Engineer: The target is a carboxymuconolactone decarboxylase family protein from a Chloroflexota bacterium; the chain shown may be one domain of it.
Target sequence: MPGEDRVEQGVRVTHRLWGRTRGEKAQKALETLNPRFREFVNQGFSLYTGSALDPKTRSLCTLAALIVLGHEEEVKLHVYGALNNGATQEEIEELLMQMSVYGGVPVAINAWAVARRVFAKYQRPDDLP
Starting minibinder, 63 residues: QDLFSDGFDFYNFQEAKRVIREMLEENGDEETEKRVAELIKRAAPNLTPEEVAELYSIVIFYD

Backbone model:
């Protein structure tokens, strides 16, 4: 039996992805939108705790989808999250090249510009769990 | 509701994105983050779910 509910697991995933401070910004923003939606989103994030894919792999999968969909602000957020989960700049750049095949070169170039801004300023947060 | 009273062009997602980013970059404190989150909530009926998610991503990571 789990010792923790899925919502609470999802909250901790957001802290692991972005640090406690940014994770709490996400939680407050979702609460403002709708408390039930916040619960739903955190249940979705709790999938990152599954054992078949490690957190780095899950972050890269998420990032691949966001790159192809062209969701640039979410790309920014999840590039940061992937780095925090142990992905390297080189790995993320290879992912960008790979996704250009599926999403097209223009969407990949836009995502790459976003990623480069994250790389340029990246510092590992000091409040990762 | 009245998005123009907030100086916000509710039917132009790109302008909303720019305005929200400017608000947060100019004064990145908890009170401004709360105000932006409320603005996004009020604008949400006129935006796609994807656009709403994009705007909330800015609140999380605007620096």
């Amino acid at each position: 039996m789990p010792g923790e509910d899925r919502v609470e697991q999802g909250v901790r995933v957001t802290h692991r992805l972005w640090g406690r401070t940014r994770g709490e910004k996400a939680q407050k923003a979702l609460e403002t939108l709708n408390p039930r939606f916040r619960e739903f989103v955190n249940q979705g994030f709790s999938l990152y705790t599954g054992s078949a894919l490690d957190p780095k792999t899950r972050s890269l999968c998420t990032l691949a989808a966001l790159i192809v969909l062209g969701h640039e602000e979410e790309v920014k957020l999840h590039v940061y999250g992937a780095l925090n989960n142990g992905a390297t700049q080189e790995e993320i750049e290879e992912l960008l090249m790979q996704m250009s095949v599926y999403g097209g070169v223009p969407v990949a170039i836009n995502a790459w510009a976003v990623a480069r801004r994250v790389f340029a300023k990246y510092q590992r947060p000091d409040d990762l769990p | 509701q009245d998005l123009f009273s907030d100086g916000f062009d509710f039917y132009n997602f790109q302008e909303a994105k720019r305005v929200i980013r400017e608000m947060l970059e100019e004064n990145g404190d908890e009170e401004t983050e709360k105000r932006v989150a409320e603005l996004i909530k009020r604008a949400a009926p006129n935006l796609t779910p994807e656009e709403v998610a994009e705007l909330y991503s800015i609140v999380i990571f605007y620096d």
Every structure and every verdict on binding here comes from computation, not from measurement. First mutant: R21L + A37I + E54I. Would you expect it to help the binder engage the target?

Analyst: No, it is predicted to hinder engagement badly. In the baseline, R21 on helix 1 forms a salt bridge with the target's E73, A37 on helix 2 packs against A29 and T32, and E54 on helix 3 hydrogen-bonds through its side chain to the backbone of E72, E73 and E74. The mutant has no dependable predicted pose. Leucine and isoleucine can't replace those polar contacts, which may be why, but the three mutations can't be separated. The baseline stays.

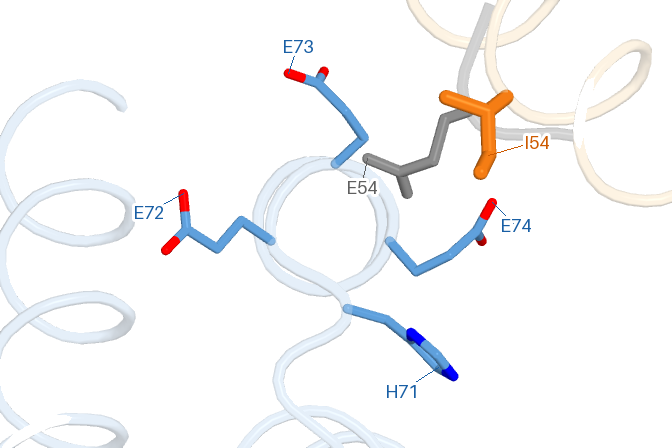
Close-up of E54I, with the old side chain in gray, the new one in orange and the target's H71, E72, E73 and E74 in blue. In every panel, a dashed line is a polar contact in that particular model; the text follows the consensus of the predictions, so the two can differ.

Engineer: Assuming the K41L + S57D + D63P mutant were built, would it beat the baseline at binding the target?

Analyst: Probably not; the prediction has it falling far short. K41 on helix 2 hydrogen-bonds to the backbone of the target's T32 and packs on L33. S57 on helix 3 rests against E73 and E74, and D63, at the chain's end, pairs with R22. With all three changed, the modelled interface falls apart. S57D puts a negative charge beside two glutamates, a likely source of repulsion, though its share of the damage is unknown. The baseline is unchanged.

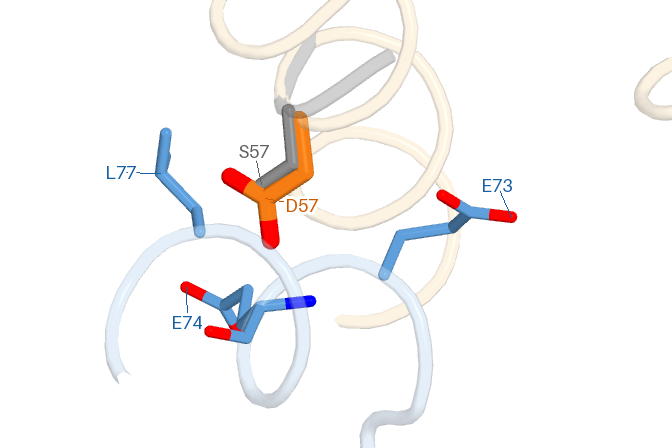
Close-up of S57D, the variant laid onto the earlier design's pose, with the target's E73, E74 and L77.

Engineer: Does Q1S + A53G + S57A reduce the binder's affinity for the target?

Analyst: No, it is predicted to raise it, by a clear margin. Yet the contacts hardly move: A57 sits against the target's E73 and E74 just as S57 does, G53 grazes E74 as A53 does, and residue 1, in the leading loop, has no steady contact either way. So the contacts don't explain the gain, and no single mutation can claim it. All three join the baseline.

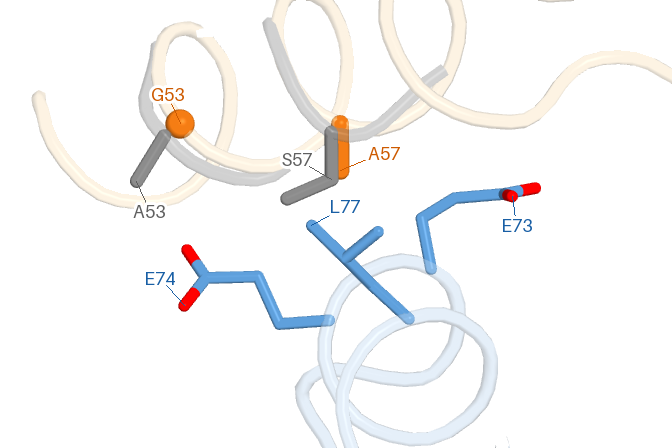
Close-up of S57A and A53G, with the target's E73, E74 and L77.

Engineer: Could you give me your verdict on D63M alone: a help, a hindrance, or neither?

Analyst: A hindrance, and a large one by prediction. In the current baseline D63 only grazes the target's R22, K76 and K121, but all three are basic. Methionine brings no negative charge to that setting, which probably matters, and the predicted pose is lost. D63 stays.

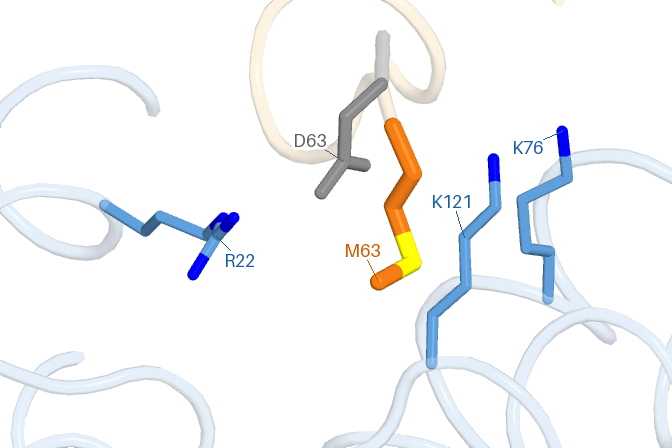
Close-up of D63M, with the target's R22, K76 and K121.

Engineer: Is the I60S mutant a poorer binder of the target than the baseline?

Analyst: Yes, a much poorer binder, as modelled. I60, near the end of helix 3, packs on the target's R22, A26 and L77, while its backbone hydrogen-bonds to R22. Serine is smaller and polar, so it likely fills that greasy contact poorly. No trustworthy pose remains, and I60 is kept.

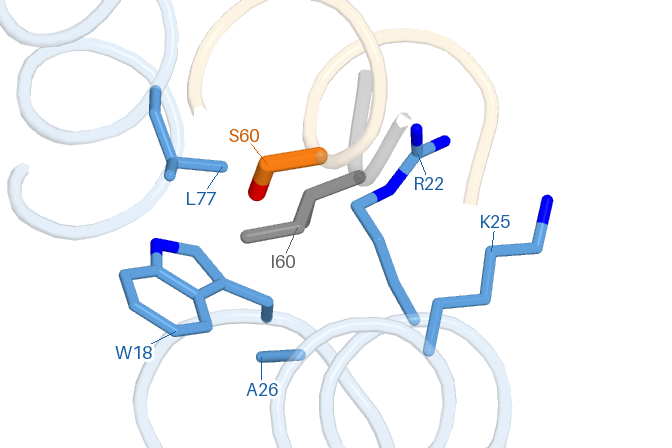
Close-up of I60S, the variant laid onto the earlier design's pose, with the target's W18, R22, K25, A26 and L77.

Engineer: How would E33I change the interaction with the target?

Analyst: It would weaken it severely, the predictions say. E33 on helix 2 both packs on the target's K25 and forms a salt bridge with it. Isoleucine has no charge to offer that lysine, the likeliest reason the modelled complex fails to hold together. The baseline keeps E33.

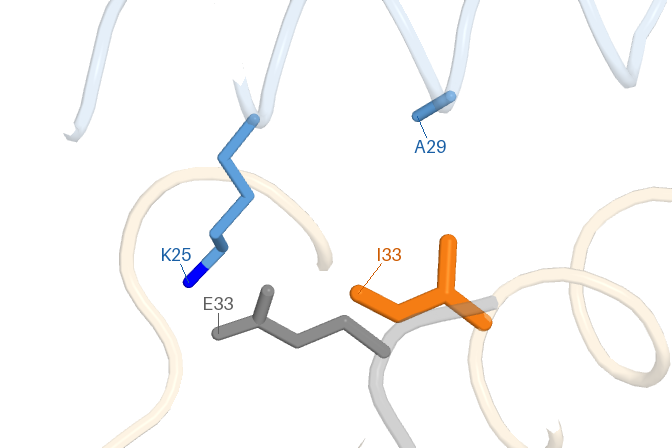
Close-up of E33I, with the target's K25 and A29.

Engineer: Would you expect E50F + E54L + I60V to help?

Analyst: No, it is expected to hinder engagement, and by a lot. All three positions are on helix 3: E50 packs on the target's H71, E54 hydrogen-bonds to the backbone of E72 through E74, and I60 packs on R22, A26 and L77. The mutant yields no pose worth reading. Leucine's side chain can't make E54's hydrogen bonds, which may contribute, but the blame can't be divided. None of the three is adopted.

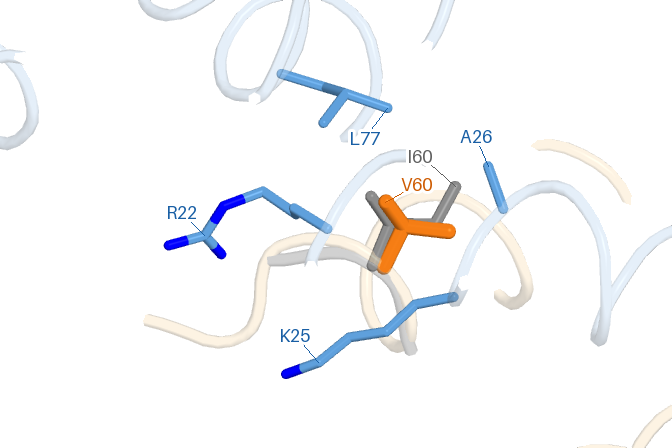
Close-up of I60V, the variant laid onto the earlier design's pose, with the target's R22, K25, A26 and L77.

Engineer: Assuming A37R were built, would it beat the baseline?

Analyst: Most likely, yes, by a clear predicted margin. A37 on helix 2 touches only the target's T32 in this baseline; R37 packs on K28, A29 and T32. I60 also gains contact with K25, while K41 loses its packing on L33. The longer side chain's wider reach probably helps, even with a lysine close by. R37 enters the baseline.

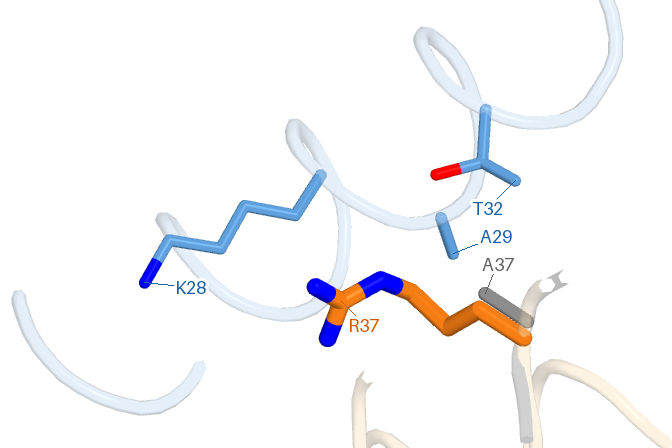
Close-up of A37R, with the target's K28, A29 and T32.

Engineer: Does E54N reduce the binder's affinity for the target?

Analyst: Yes, it is predicted to reduce it, clearly though not catastrophically. E54 packs on the target's H71 and E73 and hydrogen-bonds to the backbone of E72, E73 and E74. N54 keeps only the packing on E73, and neighbouring A57 loses E74. Asparagine is shorter, which may explain the lost contacts. It also removes a negative charge near E74, but that apparent relief doesn't make up the difference. E54 stays.

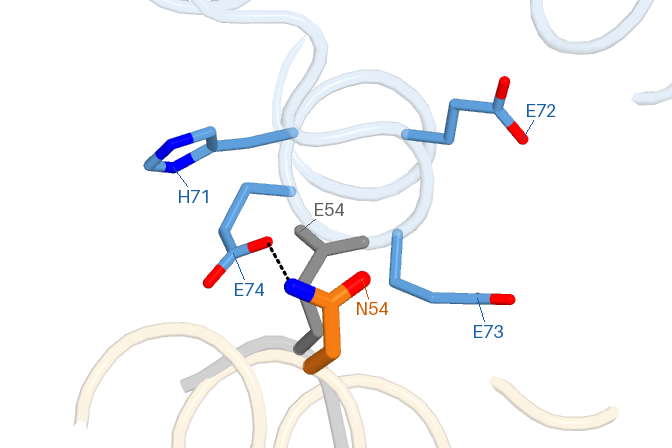
Close-up of E54N, with the target's H71, E72, E73 and E74.

Engineer: And your verdict on R21K + E33K + Y56W: help, hindrance or neither?

Analyst: A hindrance, with a steep predicted loss. R21 pairs with the target's E73, E33 pairs with K25, and Y56 on helix 3 packs on A29 and L33. The mutant gives no reliable pose. E33K sets a positive charge against K25, so repulsion is a reasonable suspect, but R21K and Y56W came with it and can't be cleared. The baseline stands.

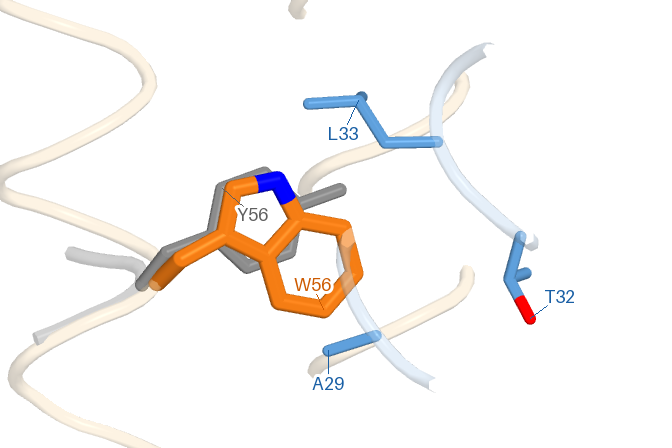
Close-up of Y56W, with the target's A29, T32 and L33.

Engineer: Is the E38A mutant a poorer binder than the baseline?

Analyst: No, an equivalent binder by prediction. E38 on helix 2 just brushes the target's T32, and A38 does the same. With so little contact at stake, losing the glutamate's charge and length seems to cost nothing. The mutation isn't carried forward.

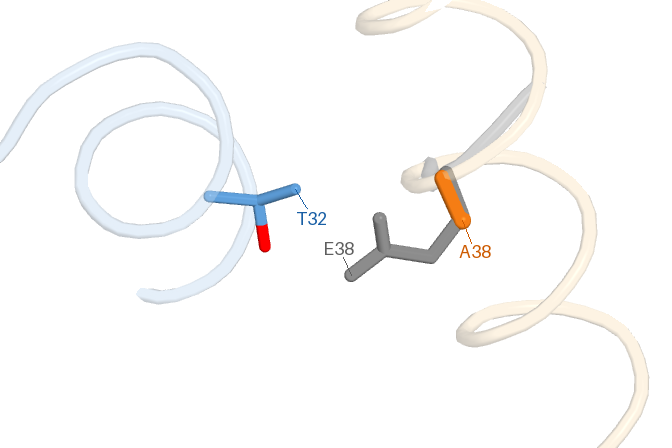
Close-up of E38A, with the target's T32.

Engineer: How would D63A change the interaction?

Analyst: It would weaken it greatly, according to the model. This time a pose survives, so the change is visible. D63's salt bridge with the target's R22 is gone, and A63 only skims R22 and K25. The tail shifts: F61's backbone hydrogen bond moves from K76 to R22, Y62's backbone gains one to K25, and E33 no longer packs on K25. The new hydrogen bonds evidently don't compensate, and the missing negative charge is the likely cause. D63 is kept.

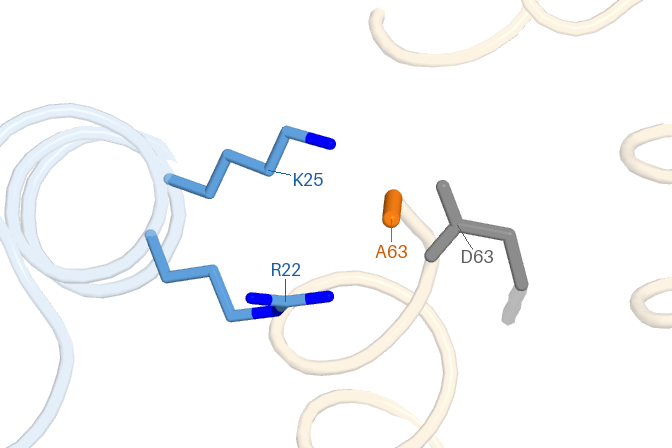
Close-up of D63A, the old binder laid onto the new pose, with the target's R22 and K25.

Engineer: Would you expect Y56I to help the binder engage the target?

Analyst: Yes, it is predicted to help, and clearly. The contacts don't say why: Y56 packs on the target's A29 and L33, I56 on A29 alone, and K41 loses its hydrogen bond to the backbone of T32. What can be said is that neither the aromatic ring nor the hydroxyl seems to be needed here. I56 joins the baseline.

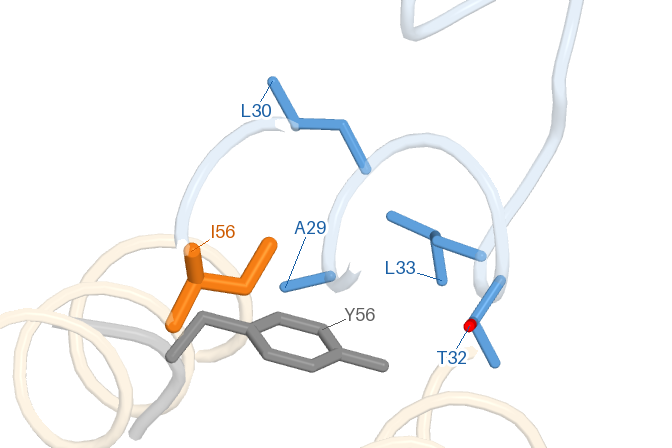
Close-up of Y56I, with the target's A29, L30, T32 and L33.

Engineer: Assuming E38P were built, would it beat the baseline?

Analyst: Probably not; it is predicted to fall far short. E38 only brushes the target's T32, so lost contact is a poor explanation. Proline tends to break helices, and this position lies within helix 2, so the binder's own shape is the likelier casualty. No firm pose emerges, and E38 remains.

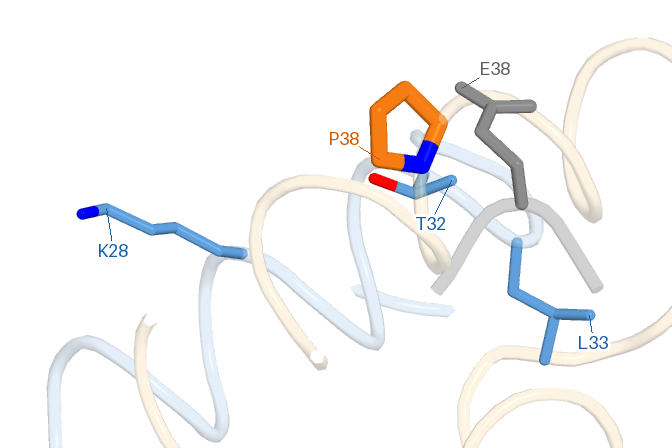
Close-up of E38P, the variant laid onto the earlier design's pose, with the target's K28, T32 and L33.

Engineer: Does E50I reduce the affinity?

Analyst: No, it is predicted to leave it as is. E50 on helix 3 hydrogen-bonds to the target's H71 and packs on it; I50 keeps only the packing. Isoleucine's greasy contact may make up for the lost hydrogen bond. The baseline keeps E50.

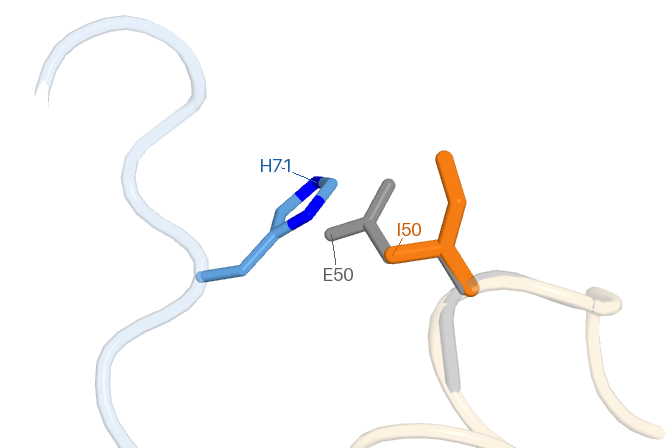
Close-up of E50I, with the target's H71.

Engineer: Your verdict on F10P + R42E + E54Q?

Analyst: A hindrance, and a heavy one by prediction. F10, in the leading loop, and R42, on helix 2, have no steady contact with the target, while E54 holds H71 and the E72 to E74 backbone. The mutant loses its confident pose. Glutamine lacks E54's charge, but proline at 10 or the charge reversal at 42 could equally be upsetting the binder itself. None is adopted.

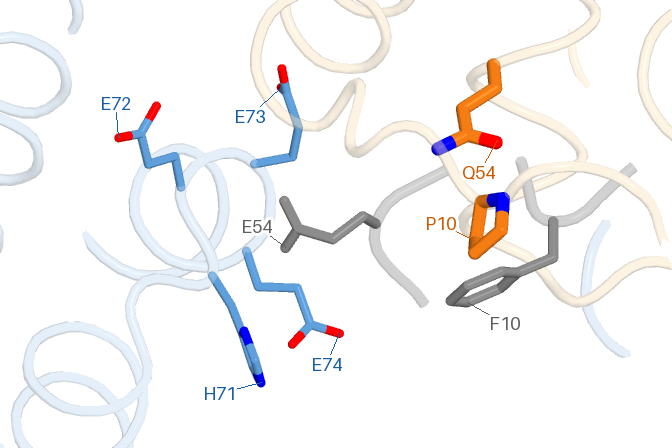
Close-up of E54Q and F10P, the variant laid onto the earlier design's pose, with the target's H71, E72, E73 and E74.

Engineer: So which design ends up best?

Analyst: The starting design plus Q1S, A53G, S57A, A37R and Y56I, predicted to bind far better than the start.
Best design: SDLFSDGFDFYNFQEAKRVIREMLEENGDEETEKRVRELIKRAAPNLTPEEVGELIAIVIFYD

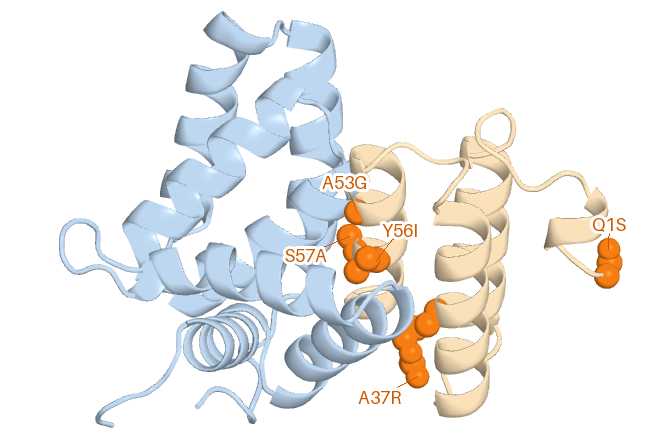
The whole final complex, target in pale blue and binder in pale orange, with the side chains that differ from the start as orange spheres.

Engineer: What does this target want from a binder, then?

Analyst: The predictions favor matching its charges. Near the target's R22, keep an acid at 63: proline, methionine and alanine all fare far worse, the last two as single mutations. Opposite K25, keep E33; isoleucine alone is costly, and lysine fails in company. R21 faces E73, but its replacements were only tried in combinations, so its importance is likely rather than shown.

At 54, glutamate is favored for its hold on the E72 to E74 backbone. Asparagine alone is weaker; isoleucine, leucine and glutamine fail only alongside other mutations. At 60, a greasy side chain of isoleucine's size suits R22, A26 and L77. Serine is poor, and valine remains uncertain because it came with two other changes.

On helix 2, a long side chain at 37 that reaches K28, A29 and T32 looks useful. At 56, isoleucine is favored over tyrosine. Position 57 tolerates a small, uncharged residue beside E73 and E74, while an acid there is a risk, though not an isolated one. Positions 38 and 50 are more forgiving: alanine at 38 and isoleucine at 50 change little. Avoid proline inside helix 2, even where the side chain hardly meets the target.